Shaping a nanobody against a DUF6194 family protein

How can a binder grip a surface where acidic and basic side chains lie among hydrophobic ones and exposed backbone? Covering the hydrophobic groups is favorable, but polar groups that lose their water need new partners. This is the problem posed by the helices, loops and short stretch of strand at one site on our target, a DUF6194 family protein from Actinomycetes. All structures and outcomes here are computed, and none is measured.

Target sequence: MTIVTKNYPGDESSRLERPDMFRVNIPAGKEAFIGWTGHAPGGPAGEDDPSVTDAVIAHPVYGSVGWLAVVNPGKRTGEATRELLRTACQRARARHERRHGA

Starting nanobody: QVQLQESGGGLVQAGGSLRLSCAASGTTVRNNNMGWYRQAPGKEREFVATINIDGTTYYADSVKGRFTISRDNAKNTVYLQMNSLKPEDTAVYYCAVRISYGGGGYAYYLYWGQGTQVTVSS

A model of the two together, with the target as the first chain:
Amino acid sequence: MTIVTKNYPGDESSRLERPDMFRVNIPAGKEAFIGWTGHAPGGPAGEDDPSVTDAVIAHPVYGSVGWLAVVNPGKRTGEATRELLRTACQRARARHERRHGA
Amino acid sequence: QVQLQESGGGLVQAGGSLRLSCAASGTTVRNNNMGWYRQAPGKEREFVATINIDGTTYYADSVKGRFTISRDNAKNTVYLQMNSLKPEDTAVYYCAVRISYGGGGYAYYLYWGQGTQVTVSS
């Protein structure tokens, strides 16, 4: 996972220039992505506002490869964000174990 | 106030079948993306199946071919038909409604039901 506090070229739609803004970016995997967004990675892009806070979104850039994001997690998404981060950690651990434990 | 009430859980032998029901109130299953999730002891809650407003369905790889999500809009109810059950399907199963902000598909959160226990014995 990554946490970003500012816009980057090609990744400005979350409008992180606003005061006290940050986005948590979460590689939680295909099944978590489908569960939250209702479609496979690389599916139809919506025209939703990716700058909305306290909501799980497809990552504005890397949603095509299954990343989720949350701008300023709050009451509605704090627990979901922690669950998604744990899922991402478990997936990373499982990949590591396959490479080093086989 | 959105409320989801799961039922149909129980104890079943491996290879058996169960049908879970999720009665919704305070919202309609016709107009919302609905789903099933499950949580085994000591594990993260995981996606099982979803049925979108347009009727499109998706399944987790571990249940594909064995589980079927469906809905009855007249009864305001979502179902999960579970066939060929395995001990690893043992979990609390939660119905969920997926709420979308912004009129499209990017911003979500889930309301959950209370859950129903499914136990698959070997």
């Amino acid at each position: 996972m990554t946490i970003v506090t500012k816009n980057y070229p090609g990744d400005e739609s979350s409008r992180l220039e606003r005061p006290d803004m940050f986005r948590v970016n979460i590689p939680a995997g295909k099944e978590a992505f489908i569960g939250w967004t209702g479609h496979a990675p690389g599916g139809p892009a919506g025209e939703d506002d990716p700058s909305v806070t306290d909501a799980v979104i497809a990552h504005p850039v890397y949603g095509s490869v299954g990343w989720l994001a949350v701008v300023n997690p709050g009451k509605r998404t704090g627990e979901a964000t922690r669950e998604l981060l744990r899922t991402a950690c478990q997936r990373a651990r499982a990949r590591h174990e396959r490479r080093h434990g086989a | 106030q959105v409320q989801l009430q799961e039922s149909g859980g129980g104890l079943v032998q491996a290879g058996g079948s169960l049908r879970l029901s999720c009665a919704a109130s305070g919202t309609t299953v016709r107009n919302n993306n609905m789903g099933w999730y499950r949580q085994a002891p000591g594990k993260e809650r995981e996606f099982v199946a979803t049925i979108n407003i347009d009727g499109t369905t998706y399944y987790a790889d571990s249940v594909k071919g064995r589980f079927t999500i469906s809905r009855d809009n007249a009864k305001n109810t979502v179902y999960l038909q579970m066939n060929s059950l395995k001990p690893e399907d043992t979990a609390v199963y939660y119905c969920a409604v997926r709420i979308s902000y912004g009129g499209g598909g990017y911003a979500y959160y889930l309301y959950w039901g209370q859950g129903t226990q499914v136990t698959v014995s070997s």

Numbering is sequential along each chain, rather than by an antibody scheme. Every edit is made to the binder, and each trial builds on the reference, meaning the best design so far.

In the starting model, the binder's third variable loop, CDR3, makes backbone hydrogen bonds with target V56, I57 and A58 and lies against target W36. CDR2 meets target I34, G38 and H39, while binder framework residues E44 and R45 form salt bridges with target R86 and E83, respectively.

Will the target be bound less tightly after Y106I+Y108F+Y109K? Yes, less tightly, the prediction says. In CDR3, Y106 and Y108 hydrogen-bond to the backbone of target G46 and T37, and Y109 rests against target R76. The edits remove three hydroxyls and two rings, and the variant has no reliable pose. No single edit can be blamed.

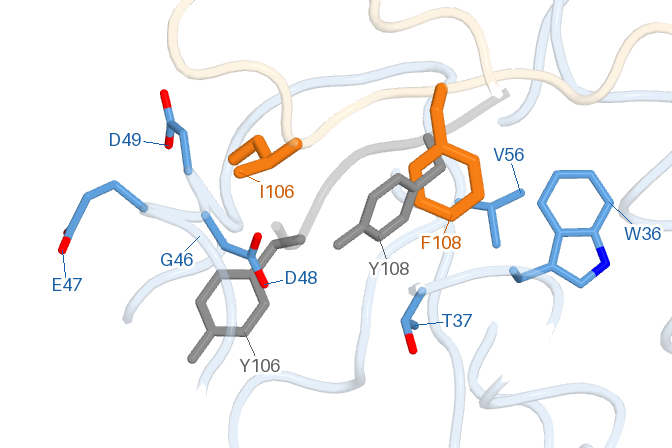
Y106I+Y108F near target W36, T37 and D48, with old side chains gray, new ones orange and target residues blue. These views use one predicted model apiece and draw its polar contacts as dashes; the text counts only contacts that most of the models share.

Does Y101L+G103Y+Y109G represent an improvement in binding? No, a predicted regression. Binder Y101 and Y109 both lie against target R76, while G103 has no stable contact. Losing both rings beside the arginine may matter, but the new pose is too uncertain to tell.

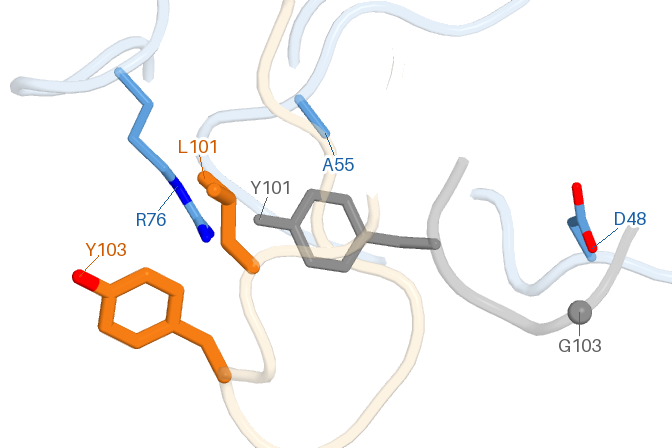
Y101L+G103Y overlaid on the reference pose, with target D48, A55 and R76.

Would Y58V+G104D+Y108Q hurt how this binder sticks? Yes, it is predicted to hurt. Binder Y58 covers target I34, G38 and H39, and binder Y108 covers target W36 and T37. Both rings go, and an acid replaces a glycine that grazes target D48. Lost packing and repulsion are plausible causes, though no dependable pose confirms them.

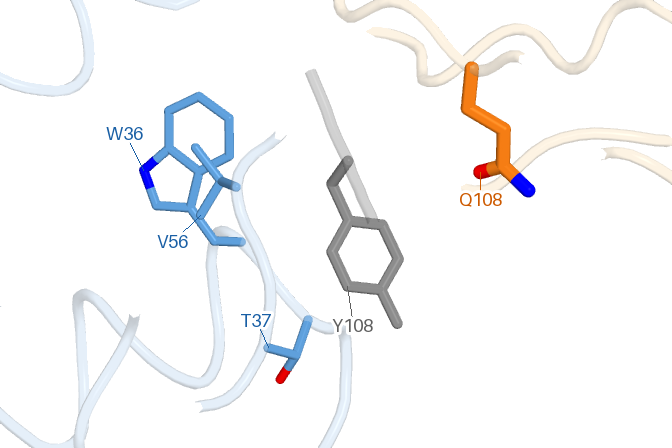
Y108Q overlaid on the reference pose, with target W36, T37 and V56.

Would the N52H variant outcompete the reference? No, it is expected to lose. In CDR2, N52 hydrogen-bonds to the backbone of target G38. The variant cannot be placed with confidence, perhaps because the bulkier ring cannot reproduce that bond.

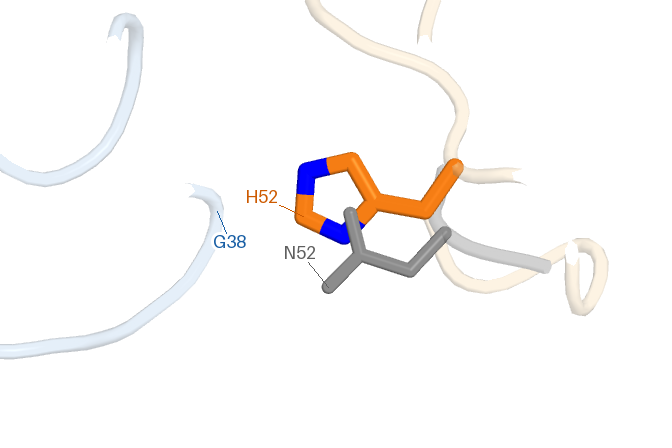
N52H beside target G38.

Up, down, or flat: how does G105N affect binding? Up, by prediction. This CDR3 position makes a backbone hydrogen bond to target D48 both before and after, so the contacts do not explain the gain. G105N joins the reference.

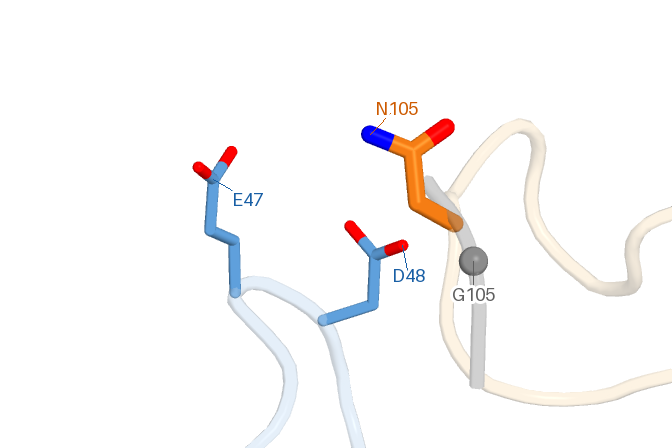
G105N beside target E47 and D48.

Will the target be bound less tightly after R98H+A107G+L110Q? No, more tightly in the model. Where binder R98 lies against target W36 and T37, H98 covers target G35 and W36 and hydrogen-bonds to the G35 backbone. Binder Q110 keeps the leucine's contact with target W36, and position 107 still only grazes the strand.

Elsewhere, binder N33 gains hydrogen bonds to the backbone of target W36 and T37, while framework Y37 and F47 lose contact with target G35 and I34, respectively. The grip seems to move toward the binder's loops. All three edits carry forward and share the credit.

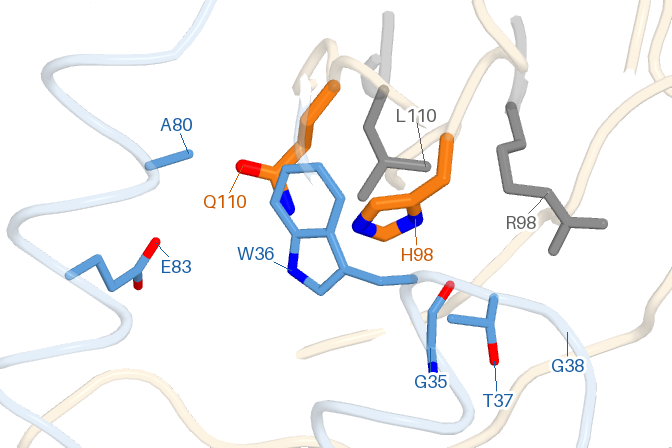
R98H+L110Q with target G35, W36, T37 and E83.

Is T50Q an improvement in binding? No, a large predicted regression. In CDR2, T50 just brushes target I34 and G35. Glutamine gives no reliable pose, which suggests there is little room for a longer side chain.

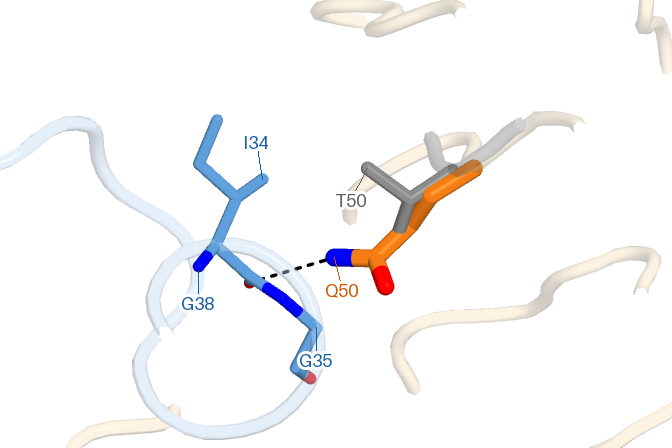
T50Q near target I34, G35 and G38.

Would Y101V hurt the binder's hold? No, it is actually predicted to help. Binder Y101 touches target V52 and R76, whereas valine makes no lasting contact. Binder Y106 now meets target V52, so the smaller residue may let the loop settle differently. Y101V is kept.

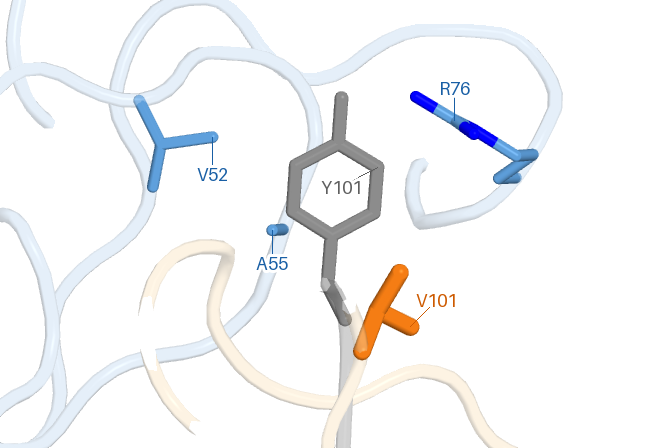
Y101V with target V52, A55 and R76.

Would the Q110K variant outcompete the reference? No, it is predicted to lose badly. Lysine still touches target W36, but binder N33 loses both hydrogen bonds to the target backbone, and binder Y109 leaves target A55. Since leucine and glutamine are both accommodated here, the positive charge may be the trouble.

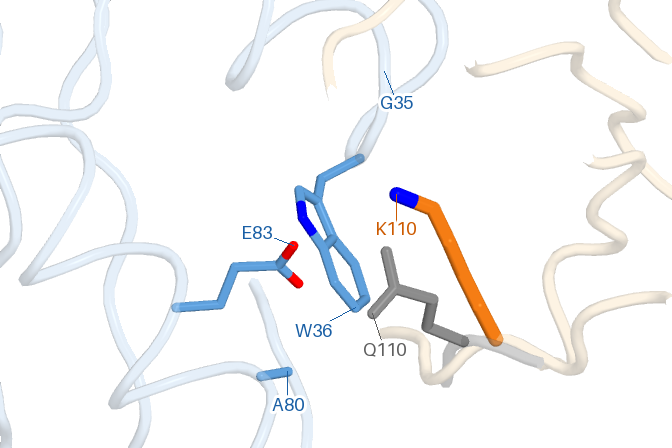
Q110K with target G35, W36, A80 and E83.

Does binding go up, go down or stay flat with Y58S+G107D+Y108H? Far down, by prediction. The edits remove the tyrosines lying on target I34 and H39 and on target W36 and T37, and add an acid near target D48. No convincing pose remains, and this trial cannot separate the causes.

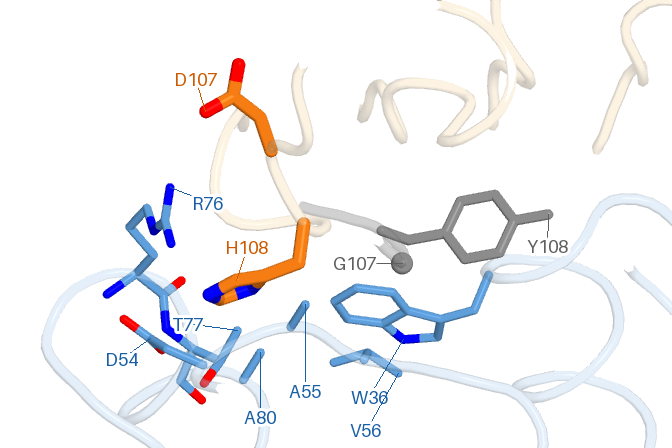
G107D+Y108H overlaid on the reference pose, with target W36, V56 and R76.

Will the target be bound less tightly after N105T? No, about equally tightly in the model. Both residues make the same backbone-to-backbone hydrogen bond with target D49, which probably explains the tolerance. The reference keeps N105.

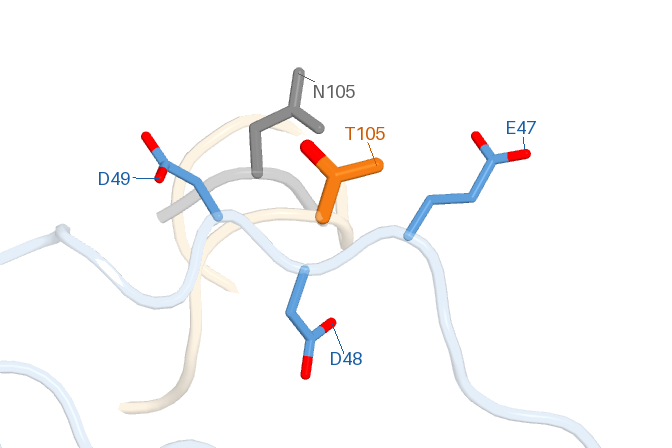
N105T beside target E47, D48 and D49.

Does G107D alone improve binding? No, it is a large predicted regression, with no trustworthy pose. Binder G107 lies just within reach of target D48, V52 and A55 through I57. Aspartate probably crowds this largely nonpolar spot and may repel target D48.

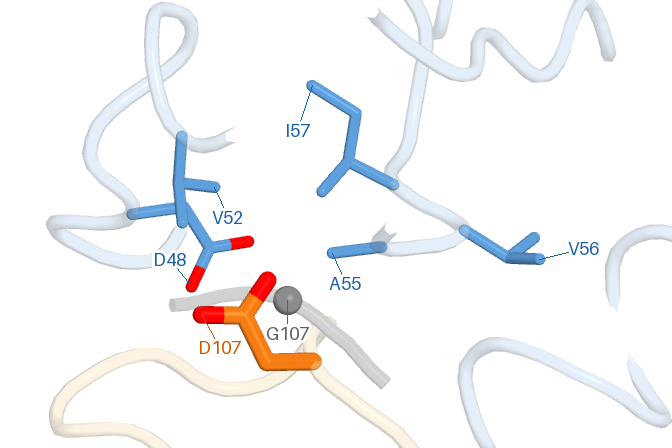
G107D with target D48, V52, V56 and I57.

Would G107E hurt how the binder sticks? Yes, it is predicted to hurt severely. The glycine's light contacts again give way to an uncertain pose. A longer reach apparently does not rescue an acid here.

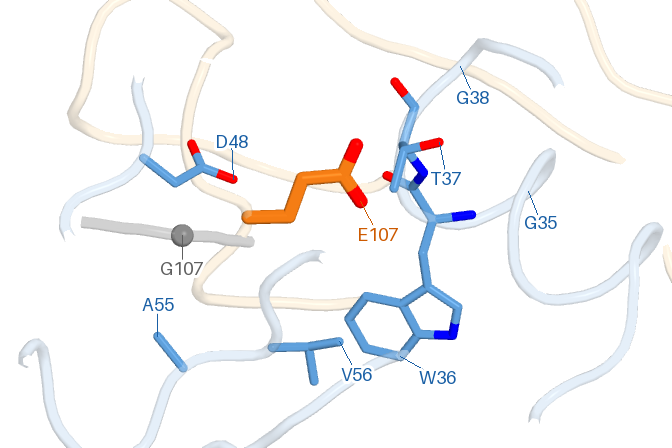
G107E overlaid on the reference pose, with target W36, D48 and V56.

Would the H98E variant outcompete the reference? No, it is expected to lose by a wide margin. Binder H98 covers target G35 and W36 and bonds to the G35 backbone, while the variant has no dependable placement. Unlike histidine or arginine, charged glutamate cannot donate a side-chain hydrogen bond, so it may suit the nearby carbonyls poorly.

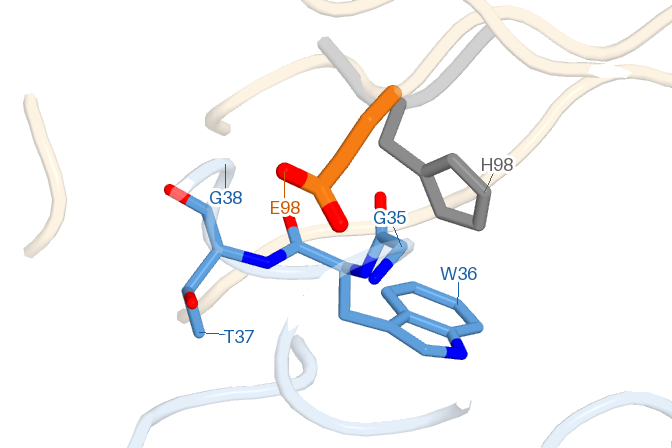
H98E overlaid on the reference pose, with target G35 through G38.

Up, down, or flat: what does N33F do to binding? Sharply down, in the prediction. This CDR1 edit trades hydrogen bonds to the backbone of target W36 and T37 for ring contacts with target W36 through G38. Binder N105 also loses its bond to target D49. Covering this backbone seems a poor substitute for giving it a polar partner.

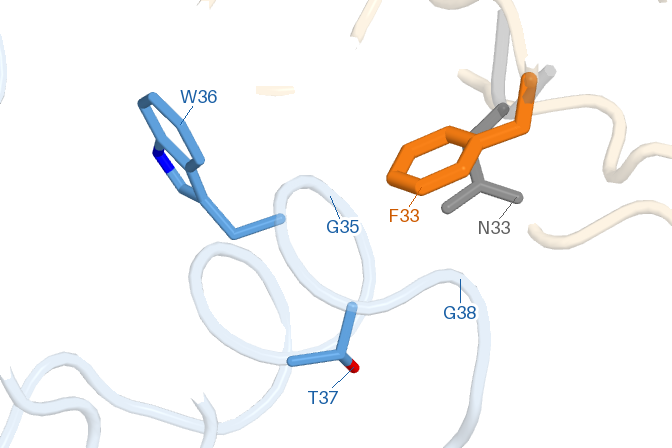
N33F beside target G35 through G38.

Will the target be bound less tightly after N105L+G107S+Y108W? Yes, the model says less tightly. The pose shifts: binder S107 takes over Y108's contacts with target W36 and V56, and the new tryptophan sits on target A55 and R76. Binder L105 touches target G46 through D48 without bonding to D49, and binder N33 loses its hydrogen bonds. CDR3 appears to slip along the site, though the responsible edit is unknown.

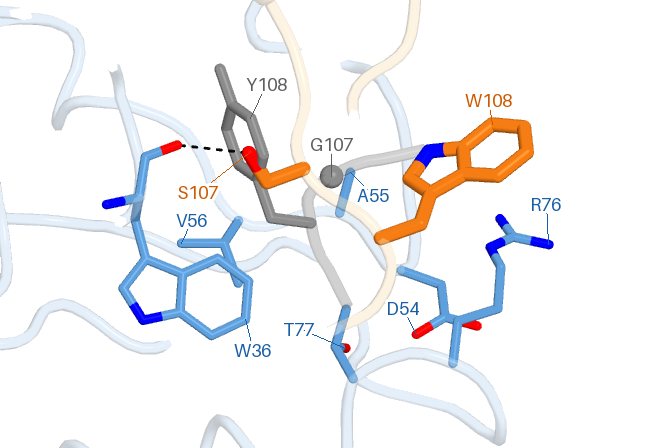
G107S+Y108W with target W36, A55, V56 and R76, the reference binder overlaid on the variant's pose.

Does D54S represent an improvement in binding? Yes, a predicted improvement. Neither residue at this CDR2 position holds a stable contact, so the contacts offer no explanation. Removing a negative charge might ease long-range repulsion from the target's acids. D54S carries forward.

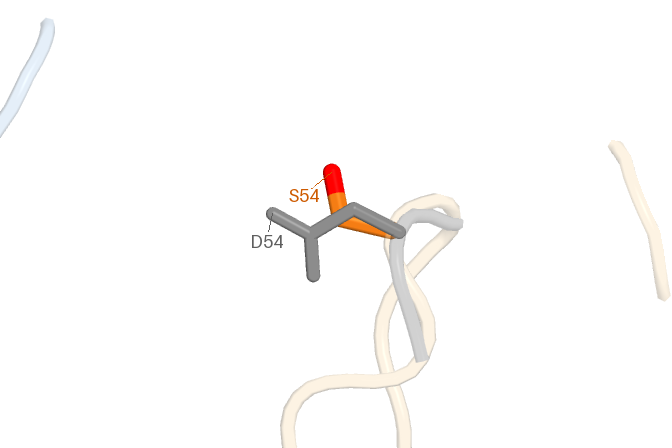
Binder edit D54S, with no target residue near enough to draw.

Would I99E+S100R+N105G hurt the binder's hold? No, it is expected to help. Binder position 99 still has no stable contact, while R100, unlike the serine, just reaches target E47. The restored G105 gives up packing against target E47 but keeps the backbone bond to target D49, and the backbones of binder Y106 and G107 gain hydrogen bonds to target D48. Charge attraction or loop flexibility could contribute, but neither is isolated. All three edits are kept.

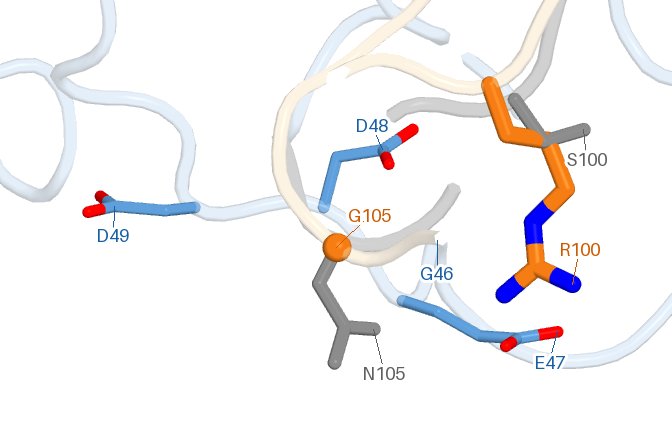
S100R+N105G near target G46 through D49.

The best design overall carries D54S+R98H+I99E+S100R+Y101V+A107G+L110Q, with position 105 back at glycine. It is predicted to bind far better than the start, through a confidently modelled interface.

Final sequence: QVQLQESGGGLVQAGGSLRLSCAASGTTVRNNNMGWYRQAPGKEREFVATINISGTTYYADSVKGRFTISRDNAKNTVYLQMNSLKPEDTAVYYCAVHERVGGGGYGYYQYWGQGTQVTVSS

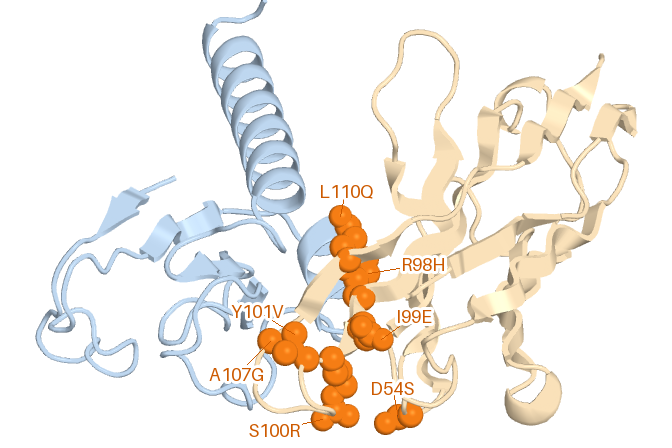
The final complex, with the target pale blue, the binder pale orange and side chains that differ from the start as orange spheres.

The predictions favor a binder that supplies hydrogen bonds to the backbone of target G35 through G38, here from asparagines at binder positions 33 and 52, histidine at 98 and tyrosine at 108. Around these bonds, binder Y58 covers target I34 and H39, while binder H98, Y108 and an uncharged residue at 110 surround target W36. Binder Y106 lies on target D49 and V52, and binder Y109 on target R76. These tyrosines are only ever edited in groups, so their individual worth is less certain.

The predictions also favor a CDR3 whose backbone can bond to target D48, D49 and V56, with glycine at binder position 107 and valine rather than tyrosine at 101. Position 105 accepts glycine, asparagine or threonine, and serine is preferred to aspartate at binder position 54. They disfavor acids at 98 or 107, lysine at 110, and the bulkier side chains tried at 33, 50 and 52.